# Reworking a minibinder for a mycobacterial DUF3060 protein

A phenylalanine sits on a loop between a glycine and an aspartate, its large ring standing out in a site rich in glycine, serine and valine. It belongs to a DUF3060 domain-containing protein from Mycobacteriaceae, the target of a 78-residue helical minibinder.

The target sequence, which may be a single domain of the protein: MPPGSTFSVSGTHKQVAVYCDECSVNVSGVSNTVEILGNCDTLTVSGVENAVTVDTAVKIGVSGFDNRVTYHSGEPDVSKSGNNNTVQQG

The starting binder: SRALVESMLGLSEDEIEAELERRGITSETEQIFYLIAVNLFRRGMTHFTEAERERRAKEIIQDPEDAEEFVEFLRSLN

The predicted pose of the binder on its target:
Amino acid sequence: MPPGSTFSVSGTHKQVAVYCDECSVNVSGVSNTVEILGNCDTLTVSGVENAVTVDTAVKIGVSGFDNRVTYHSGEPDVSKSGNNNTVQQG
Amino acid sequence: SRALVESMLGLSEDEIEAELERRGITSETEQIFYLIAVNLFRRGMTHFTEAERERRAKEIIQDPEDAEEFVEFLRSLN
């Protein structure tokens, strides 16, 4: 993906891998699994039961229900709302 | 409909999708709305004020037009 691009995932039961260089990624829908490789600027996750991993991110926003976000390193600025959403380092 | 959502609370996502297809509900957007509604009902969230409908729609759905449609969908579940 070009630097600064915005990438979006929605739908149900999708499995997606994307390379990110200061991109923005939006994930929504139900039960999607997204792997983001590289350094994300802004990651926004909503919907229900989505699972997202990212190497690093500057900002992570999570809303909706039962979404799981894992970042591998860094200290992202995390915003959470909704119910039972998780953002953790792994 | 509320009755349809309630009838699917015990079904897996694959079973819900099959039931929706059987009933002629084939739009991906509408199927997603039903899957979300079943999830909310399983958590005991079965009745919403208008403010709650708007808040939940914005929390769950990023596309503003789809979020407005979801508000109407939730309203129809009264």
């Amino acid at each position: 993906m070009p630097p600064g691009s915005t990438f979006s995932v929605s739908g149900t039961h999708k499995q997606v891998a994307v390379y990110c260089d200061e991109c923005s990624v939006n994930v929504s829908g139900v039960s999607n699994t997204v792997e983001i490789l590289g350094n994300c600027d802004t990651l926004t996750v909503s919907g229900v039961e989505n699972a997202v991993t990212v190497d690093t991110a500057v900002k992570i926003g999570v809303s909706g229900f039962d979404n799981r976000v894992t970042y591998h390193s860094g200290e992202p600025d995390v915003s959470k709302s909704g119910n039972n959403n998780t953002v953790q380092q792994g | 409909s509320r009755a349809l959502v309630e009838s699917m609370l015990g079904l897996s996502e694959d079973e819900i999708e099959a039931e929706l297809e059987r009933r002629g509900i084939t739009s991906e957007t509408e199927q997603i709305f039903y899957l979300i509604a079943v999830n909310l009902f399983r958590r005991g969230m079965t009745h919403f004020t208008e403010a709650e409908r708007e808040r939940r729609a914005k929390e769950i759905i990023q596309d503003p037009e789809d979020a407005e449609e979801f508000v109407e969908f939730l309203r129809s579940l009264n």

All structures and outcomes here were computed rather than measured, so real binding could differ.

In the starting model, binder helix 3 ran from the target's G11 past V30 and V48 to that phenylalanine, F65. Helix 4 and the following loop met the target around S46, while helix 2 reached the target's H13. Each round applied one or two swaps to the running best.

## Round 1: I60L

The helix 4 swap I60L was predicted to improve binding and became the running best. Isoleucine had rested against the target's G47 and F65, with backbone hydrogen bonds to S46 and G47. Leucine lost those bonds in this model but kept the packing and added the target's G64. Moving the side chain's branch farther from the backbone may have given a better fit against these glycines.

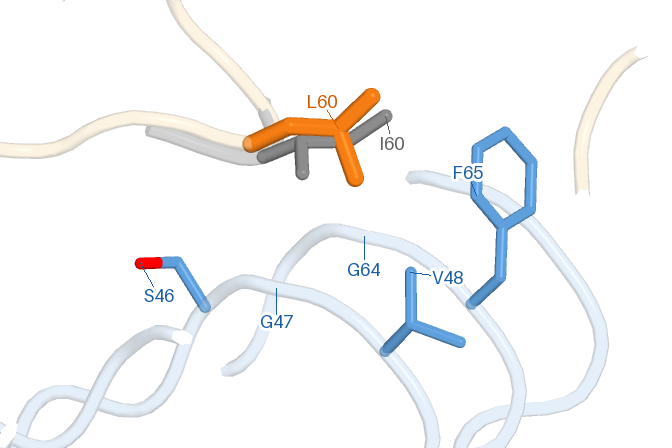
I60L beside target residues G47, G64 and F65, with the old side chain in gray, the new one in orange and the target's residues in blue. In every panel, a dashed line is a polar contact in that particular model; the text follows the consensus of the predictions, so the two can differ.

## Round 2: I32L+R56M

Predicted binding was about the same with I32L+R56M, so the running best stood. In helix 3, position 32 traded the target's G11 and T12 for G29. In helix 4, methionine lay against the target's F65 as arginine had. The binder's R43 left that ring and gained a salt bridge with the target's E49. These exchanges may simply have balanced out.

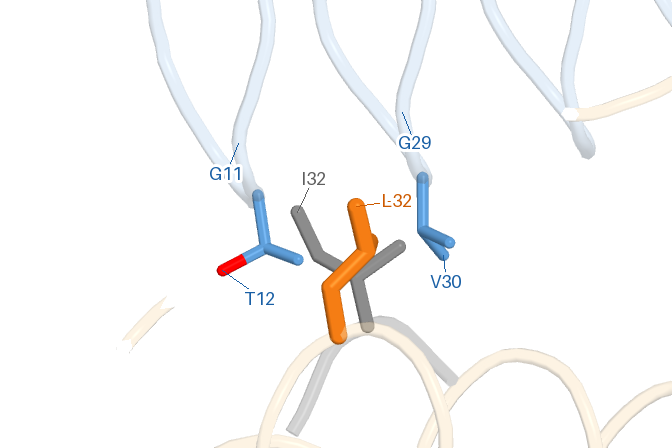
I32L with target residues G11, T12 and G29.

## Round 3: I32Q+M45H

I32Q+M45H was predicted to impair binding and was dropped. Isoleucine had sat against the target's G11 and T12, whereas glutamine only grazed G11 and G29. Histidine, replacing a loop methionine, kept little of its contact with the target's F65. Both swaps made a greasy side chain polar, and new polar contacts from the binder's R43 and Q62 apparently could not repay the lost packing.

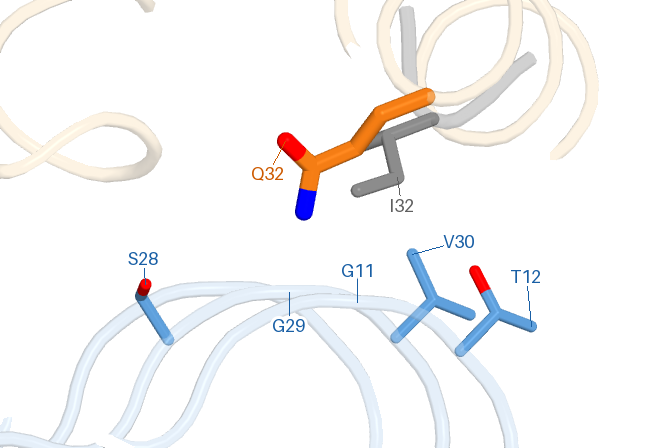
I32Q near the target's G11, T12 and G29.

## Round 4: E13R+I36T

With E13R+I36T, binding was predicted to be severely impaired, and the pair was discarded. The helix 2 glutamate had hydrogen-bonded to the target's H13 and S31, and the helix 3 isoleucine had covered the target's V48. The variant could not be placed reliably, leaving no new contacts to interpret. Arginine might have seemed a good partner for the target's nearby E49, but either swap could have caused the damage.

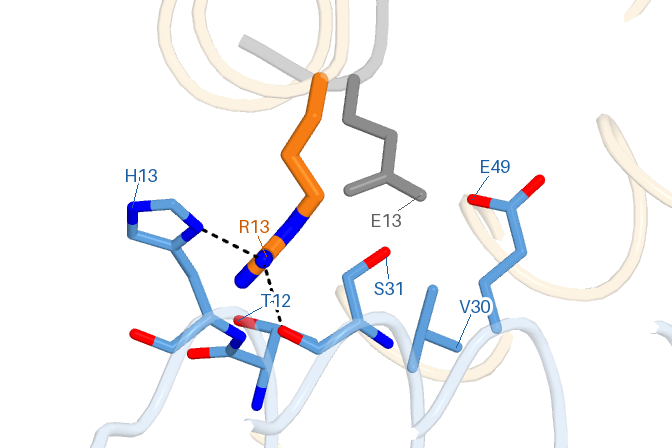
E13R with the target's H13, S31 and E49.

## Round 5: E13L+R53A

E13L+R53A left predicted binding essentially unchanged and was not kept. Leucine still touched the target's H13 but gave up glutamate's hydrogen bonds. Possible compensations were the removal of a negative charge near the target's E49 and a new hydrogen bond from the binder's D14 to the target's H13. Position 53, in helix 4, had no lasting target contact before or after.

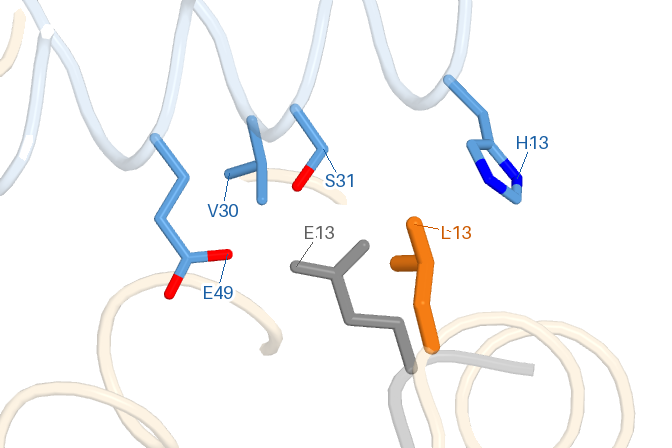
E13L alongside target residues H13, S31 and E49.

## Round 6: R43A+E59S

The prediction for R43A+E59S was impaired binding, so neither swap stayed. R43, in helix 3, had leaned on the target's F65 and formed a salt bridge with D66. E59, in helix 4, had bonded through its backbone to the target's S63. Alanine cannot make a salt bridge, which is a plausible cost, but the new complex was too uncertain to show what happened.

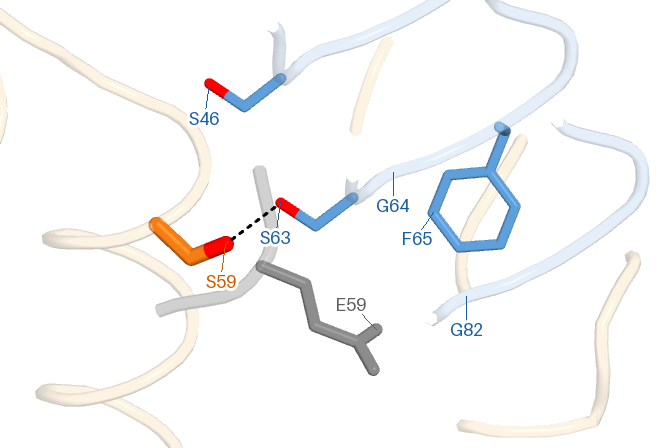
E59S near target residues S63, G64 and F65.

## Round 7: E13D+N39Y

Together, E13D+N39Y were predicted to improve binding, and both were carried forward. In helix 3, asparagine had reached only the target's V48. Tyrosine extended across V48, F65 and D66 and hydrogen-bonded to D66, its ring and hydroxyl suiting a patch that is part greasy, part charged. The binder's R43 lost its contact with F65.

At position 13, the shorter aspartate kept the bond to the target's H13, lost the one to S31 and no longer sat close to the like-charged E49. Either swap, or both, could explain the gain.

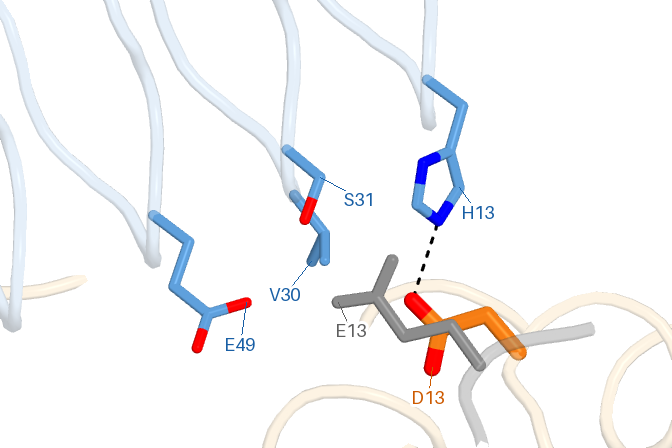
E13D beside the target's H13, S31 and E49.

## Round 8: R56Y+I61F

R56Y+I61F improved predicted binding and joined the running best. Tyrosine replaced arginine against the target's F65, perhaps offering a firmer, aromatic surface. Loop position 61, previously without a stable contact, now brushed the target's S46.

Neighbours shifted too. The binder's L60 regained its backbone bond to the target's S46 and left G64, while the binder's Q62 moved its packing from the target's S28 and S46 to N26 and T44. The benefit could not be assigned to one swap.

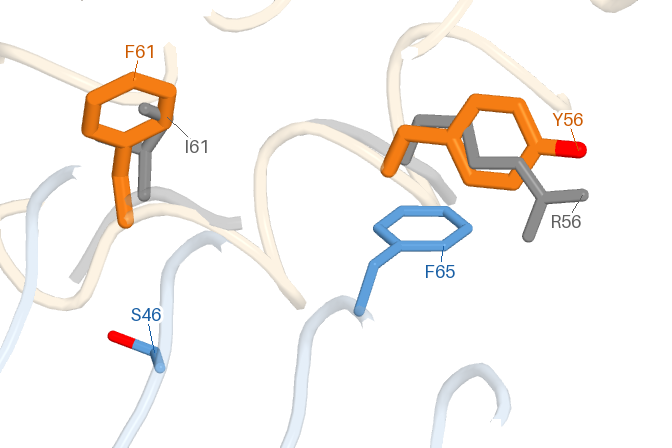
R56Y+I61F with target residues S46 and F65.

## Round 9: D13L+Y39L

D13L+Y39L was predicted to impair binding sharply and was rejected. Leucine at 39 retained only the target's V48, losing E49, F65 and the bond to D66. Leucine at 13 touched the target's H13 without bonding to it. The binder's D14 picked up that bond, but its E17 lost one to the target's T12. Since leucine at 13 had been tolerated in round 5, the missing tyrosine was the likelier cause, though it was not tested alone.

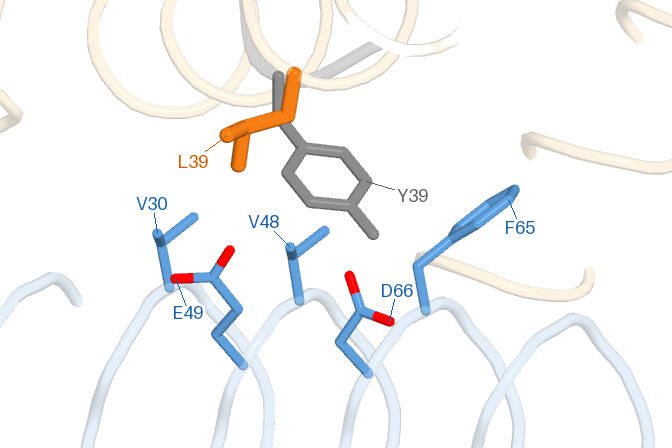
Y39L among the target's V48, E49, F65 and D66.

## Round 10: L60T

On its own, L60T impaired predicted binding, so leucine stayed. Threonine preserved the backbone bonds to the target's S46 and G47 but no longer reached F65. Farther away, the binder's E28 lost a salt bridge with the target's K14. A small polar side chain probably left the edge of F65 less well covered.

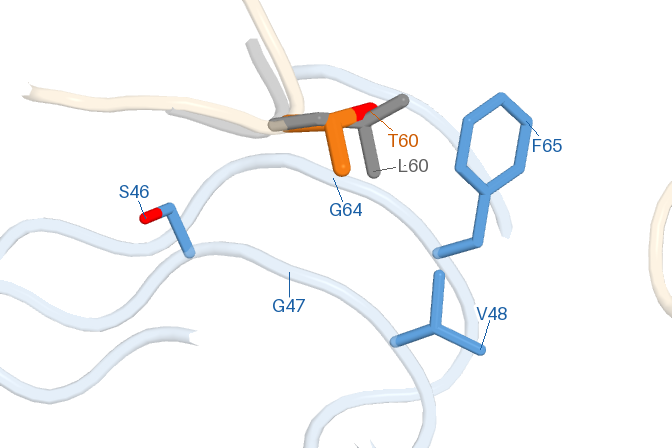
L60T next to target residues S46, G47 and F65.

## Round 11: E17Y+Q62L

A large impairment of binding was predicted for E17Y+Q62L, and the pair was set aside. Tyrosine at 17, in helix 2, kept glutamate's hydrogen bond to the target's T12. The loop glutamine had bonded to the target's S46 and the backbone of V27 and T44. Leucine lay against the same region, but its side chain could make none of those bonds. That loss was the clearest suspect, although the tyrosine may also have mattered.

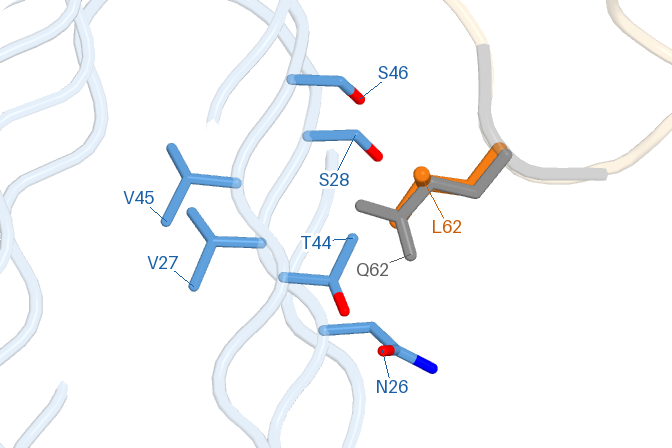
Q62L with the target's N26, V27, T44 and S46.

## Round 12: L40F

Binding was predicted to improve with L40F, which entered the running best. This helix 3 position touched the target's F65 both before and after, so its contact partners alone did not explain the gain. Phenylalanine plausibly supplied a broader nonpolar surface and favorable ring-to-ring packing.

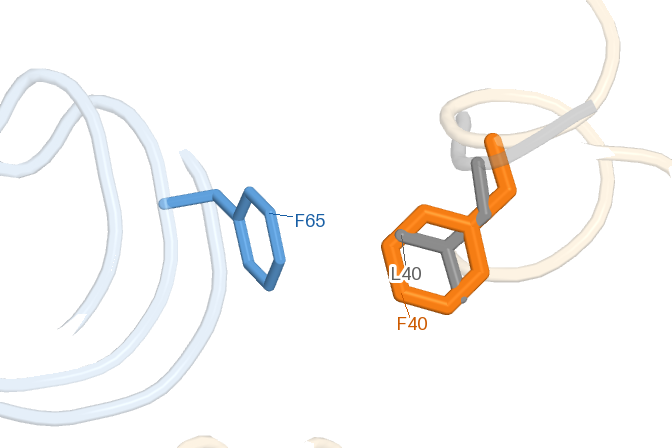
L40F beside the target's F65.

## Round 13: E59K

The charge reversal E59K was predicted to impair binding and was not adopted. Lysine kept the backbone bonds to the target's S63 and G64 and added a contact with G82. However, the binder's M45 came away from the target's F65. That lost packing may have outweighed the new contact.

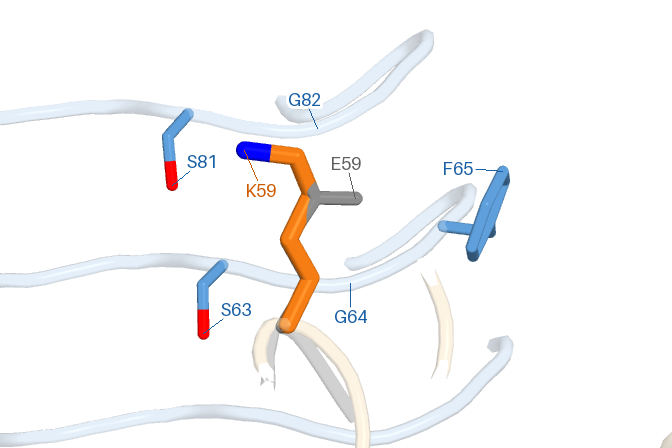
E59K near target residues S63, G64 and G82.

## Round 14: I32M+Q62N

I32M+Q62N greatly impaired predicted binding, leaving the running best as it was. Methionine shifted from the target's G11 and T12 to G29, and the binder's E28 lost its hold on the target's G11 and K14. Asparagine has glutamine's amide on a shorter arm, and it only skimmed the target's T44 and S46, without the bonds to V27 and S46. Reach therefore seemed to matter at 62, though both regions lost contacts.

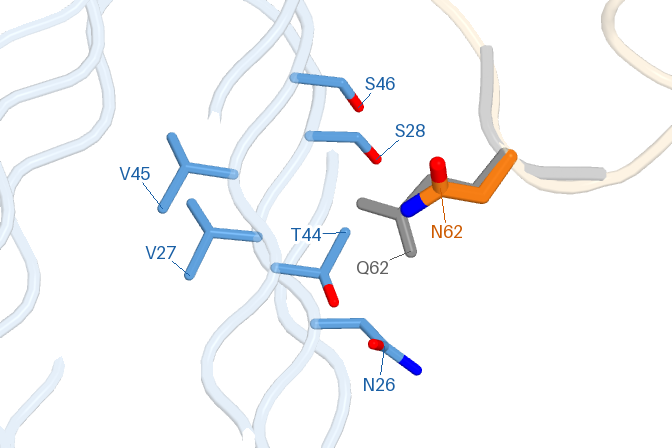
Q62N alongside the target's V27, T44 and S46.

## Round 15: Y56Q+E59N

Y56Q+E59N was expected to impair binding, and neither swap was retained. Glutamine still touched the target's F65. Asparagine kept the backbone bonds to the target's S63 and G64 and gained packing and another hydrogen bond at G64. The contacts offered no clear explanation, but a flexible amide may have been a poorer partner for F65 than a ring.

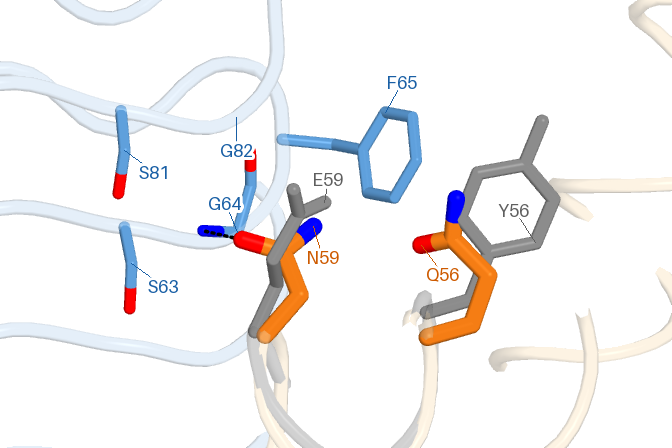
Y56Q+E59N with target residues S63, G64 and F65.

## Round 16: F40H

The single swap F40H was predicted to impair binding heavily, so phenylalanine remained. Histidine still met the target's F65, but the binder's M45 lost contact with it. A new bond from the binder's E17 to the target's H13 did not rescue the design. With leucine workable here and phenylalanine better, the position appeared to need a nonpolar surface, which a polar ring could not supply.

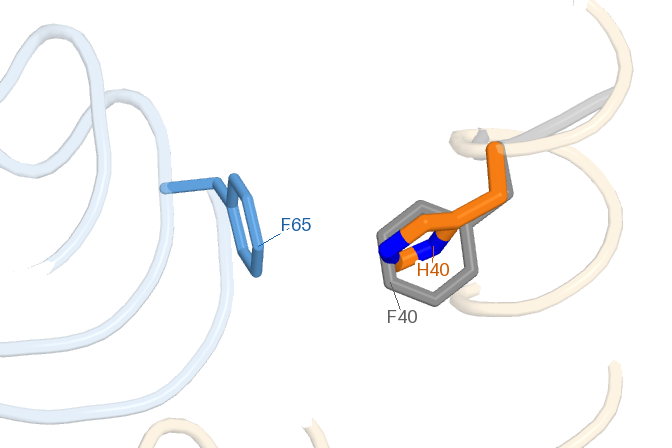
F40H next to the target's F65.

## Round 17: L60Y

Predicted binding was badly impaired by L60Y, which was discarded. Leucine had nestled against the target's G47 and F65 while its backbone bonded to S46 and G47. No dependable arrangement emerged for the tyrosine variant. Its ring may have been too bulky for a spot where the backbones approached so closely.

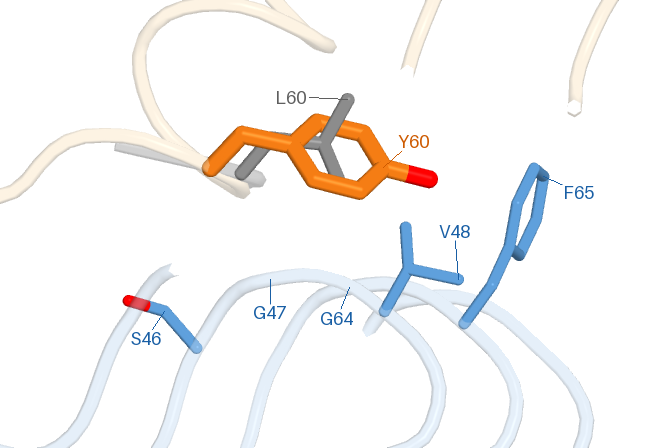
L60Y among target residues S46, G47 and F65.

## Round 18: D13Y

D13Y was predicted to impair binding, and aspartate was kept. Tyrosine lay against the target's H13 and V30 and hydrogen-bonded to E49, but lost the bond to H13. A small acid may have suited that histidine better than a large ring did, despite the ring's wider reach.

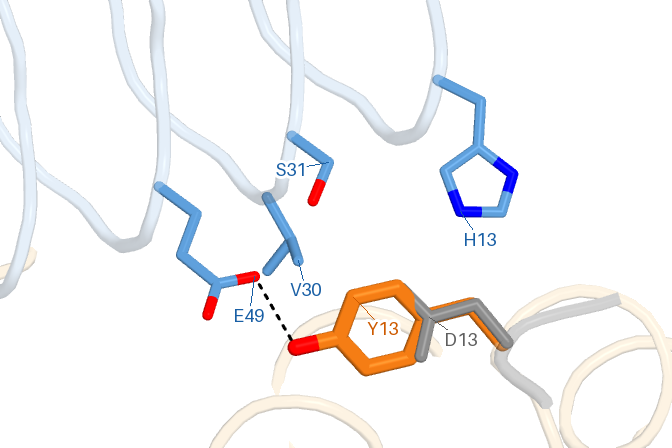
D13Y with the target's H13, V30 and E49.

## The overall best design

The best design emerged from round 12 and carried E13D+N39Y+L40F+R56Y+I60L+I61F. It was predicted to bind far better than the starting binder, and its interface was modelled with confidence.

Its sequence: SRALVESMLGLSDDEIEAELERRGITSETEQIFYLIAVYFFRRGMTHFTEAERERYAKELFQDPEDAEEFVEFLRSLN

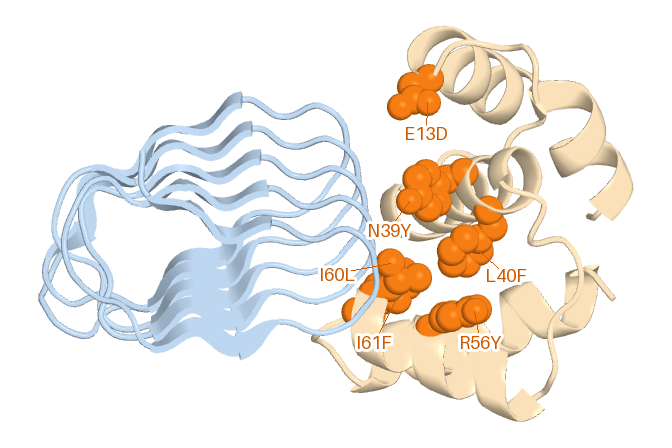
The whole final complex, with the target in pale blue, the binder in pale orange and the side chains that differ from the start as orange spheres.

## What this target wants from a binder

The predictions favored surrounding the target's F65 with nonpolar and aromatic side chains. Single swaps gave the firmest evidence: phenylalanine at binder position 40, and leucine at 60, where threonine seemed too small or polar and tyrosine too large. Paired swaps supported methionine at 45, tyrosine at 56 and tyrosine at 39, which joined the binder's R43 in holding the target's D66.

Around that core, the favored binder had glutamine at 62, long enough to hydrogen-bond to the target's V27 backbone and S46, and aspartate at 13 facing the target's H13. Its I32, L35 and I36 covered the target's surface from G11 to V48. The backbone at binder positions 59 and 60 bonded directly to the target's G64 and G47, with glutamate the preferred side chain at 59.

The predictions argued against polar replacements in the nonpolar cluster around F65, excess bulk at binder position 60, and shortening or removing the amide arm at 62. Extra contacts at the margins, as with E59K and D13Y, were not enough to improve predicted binding.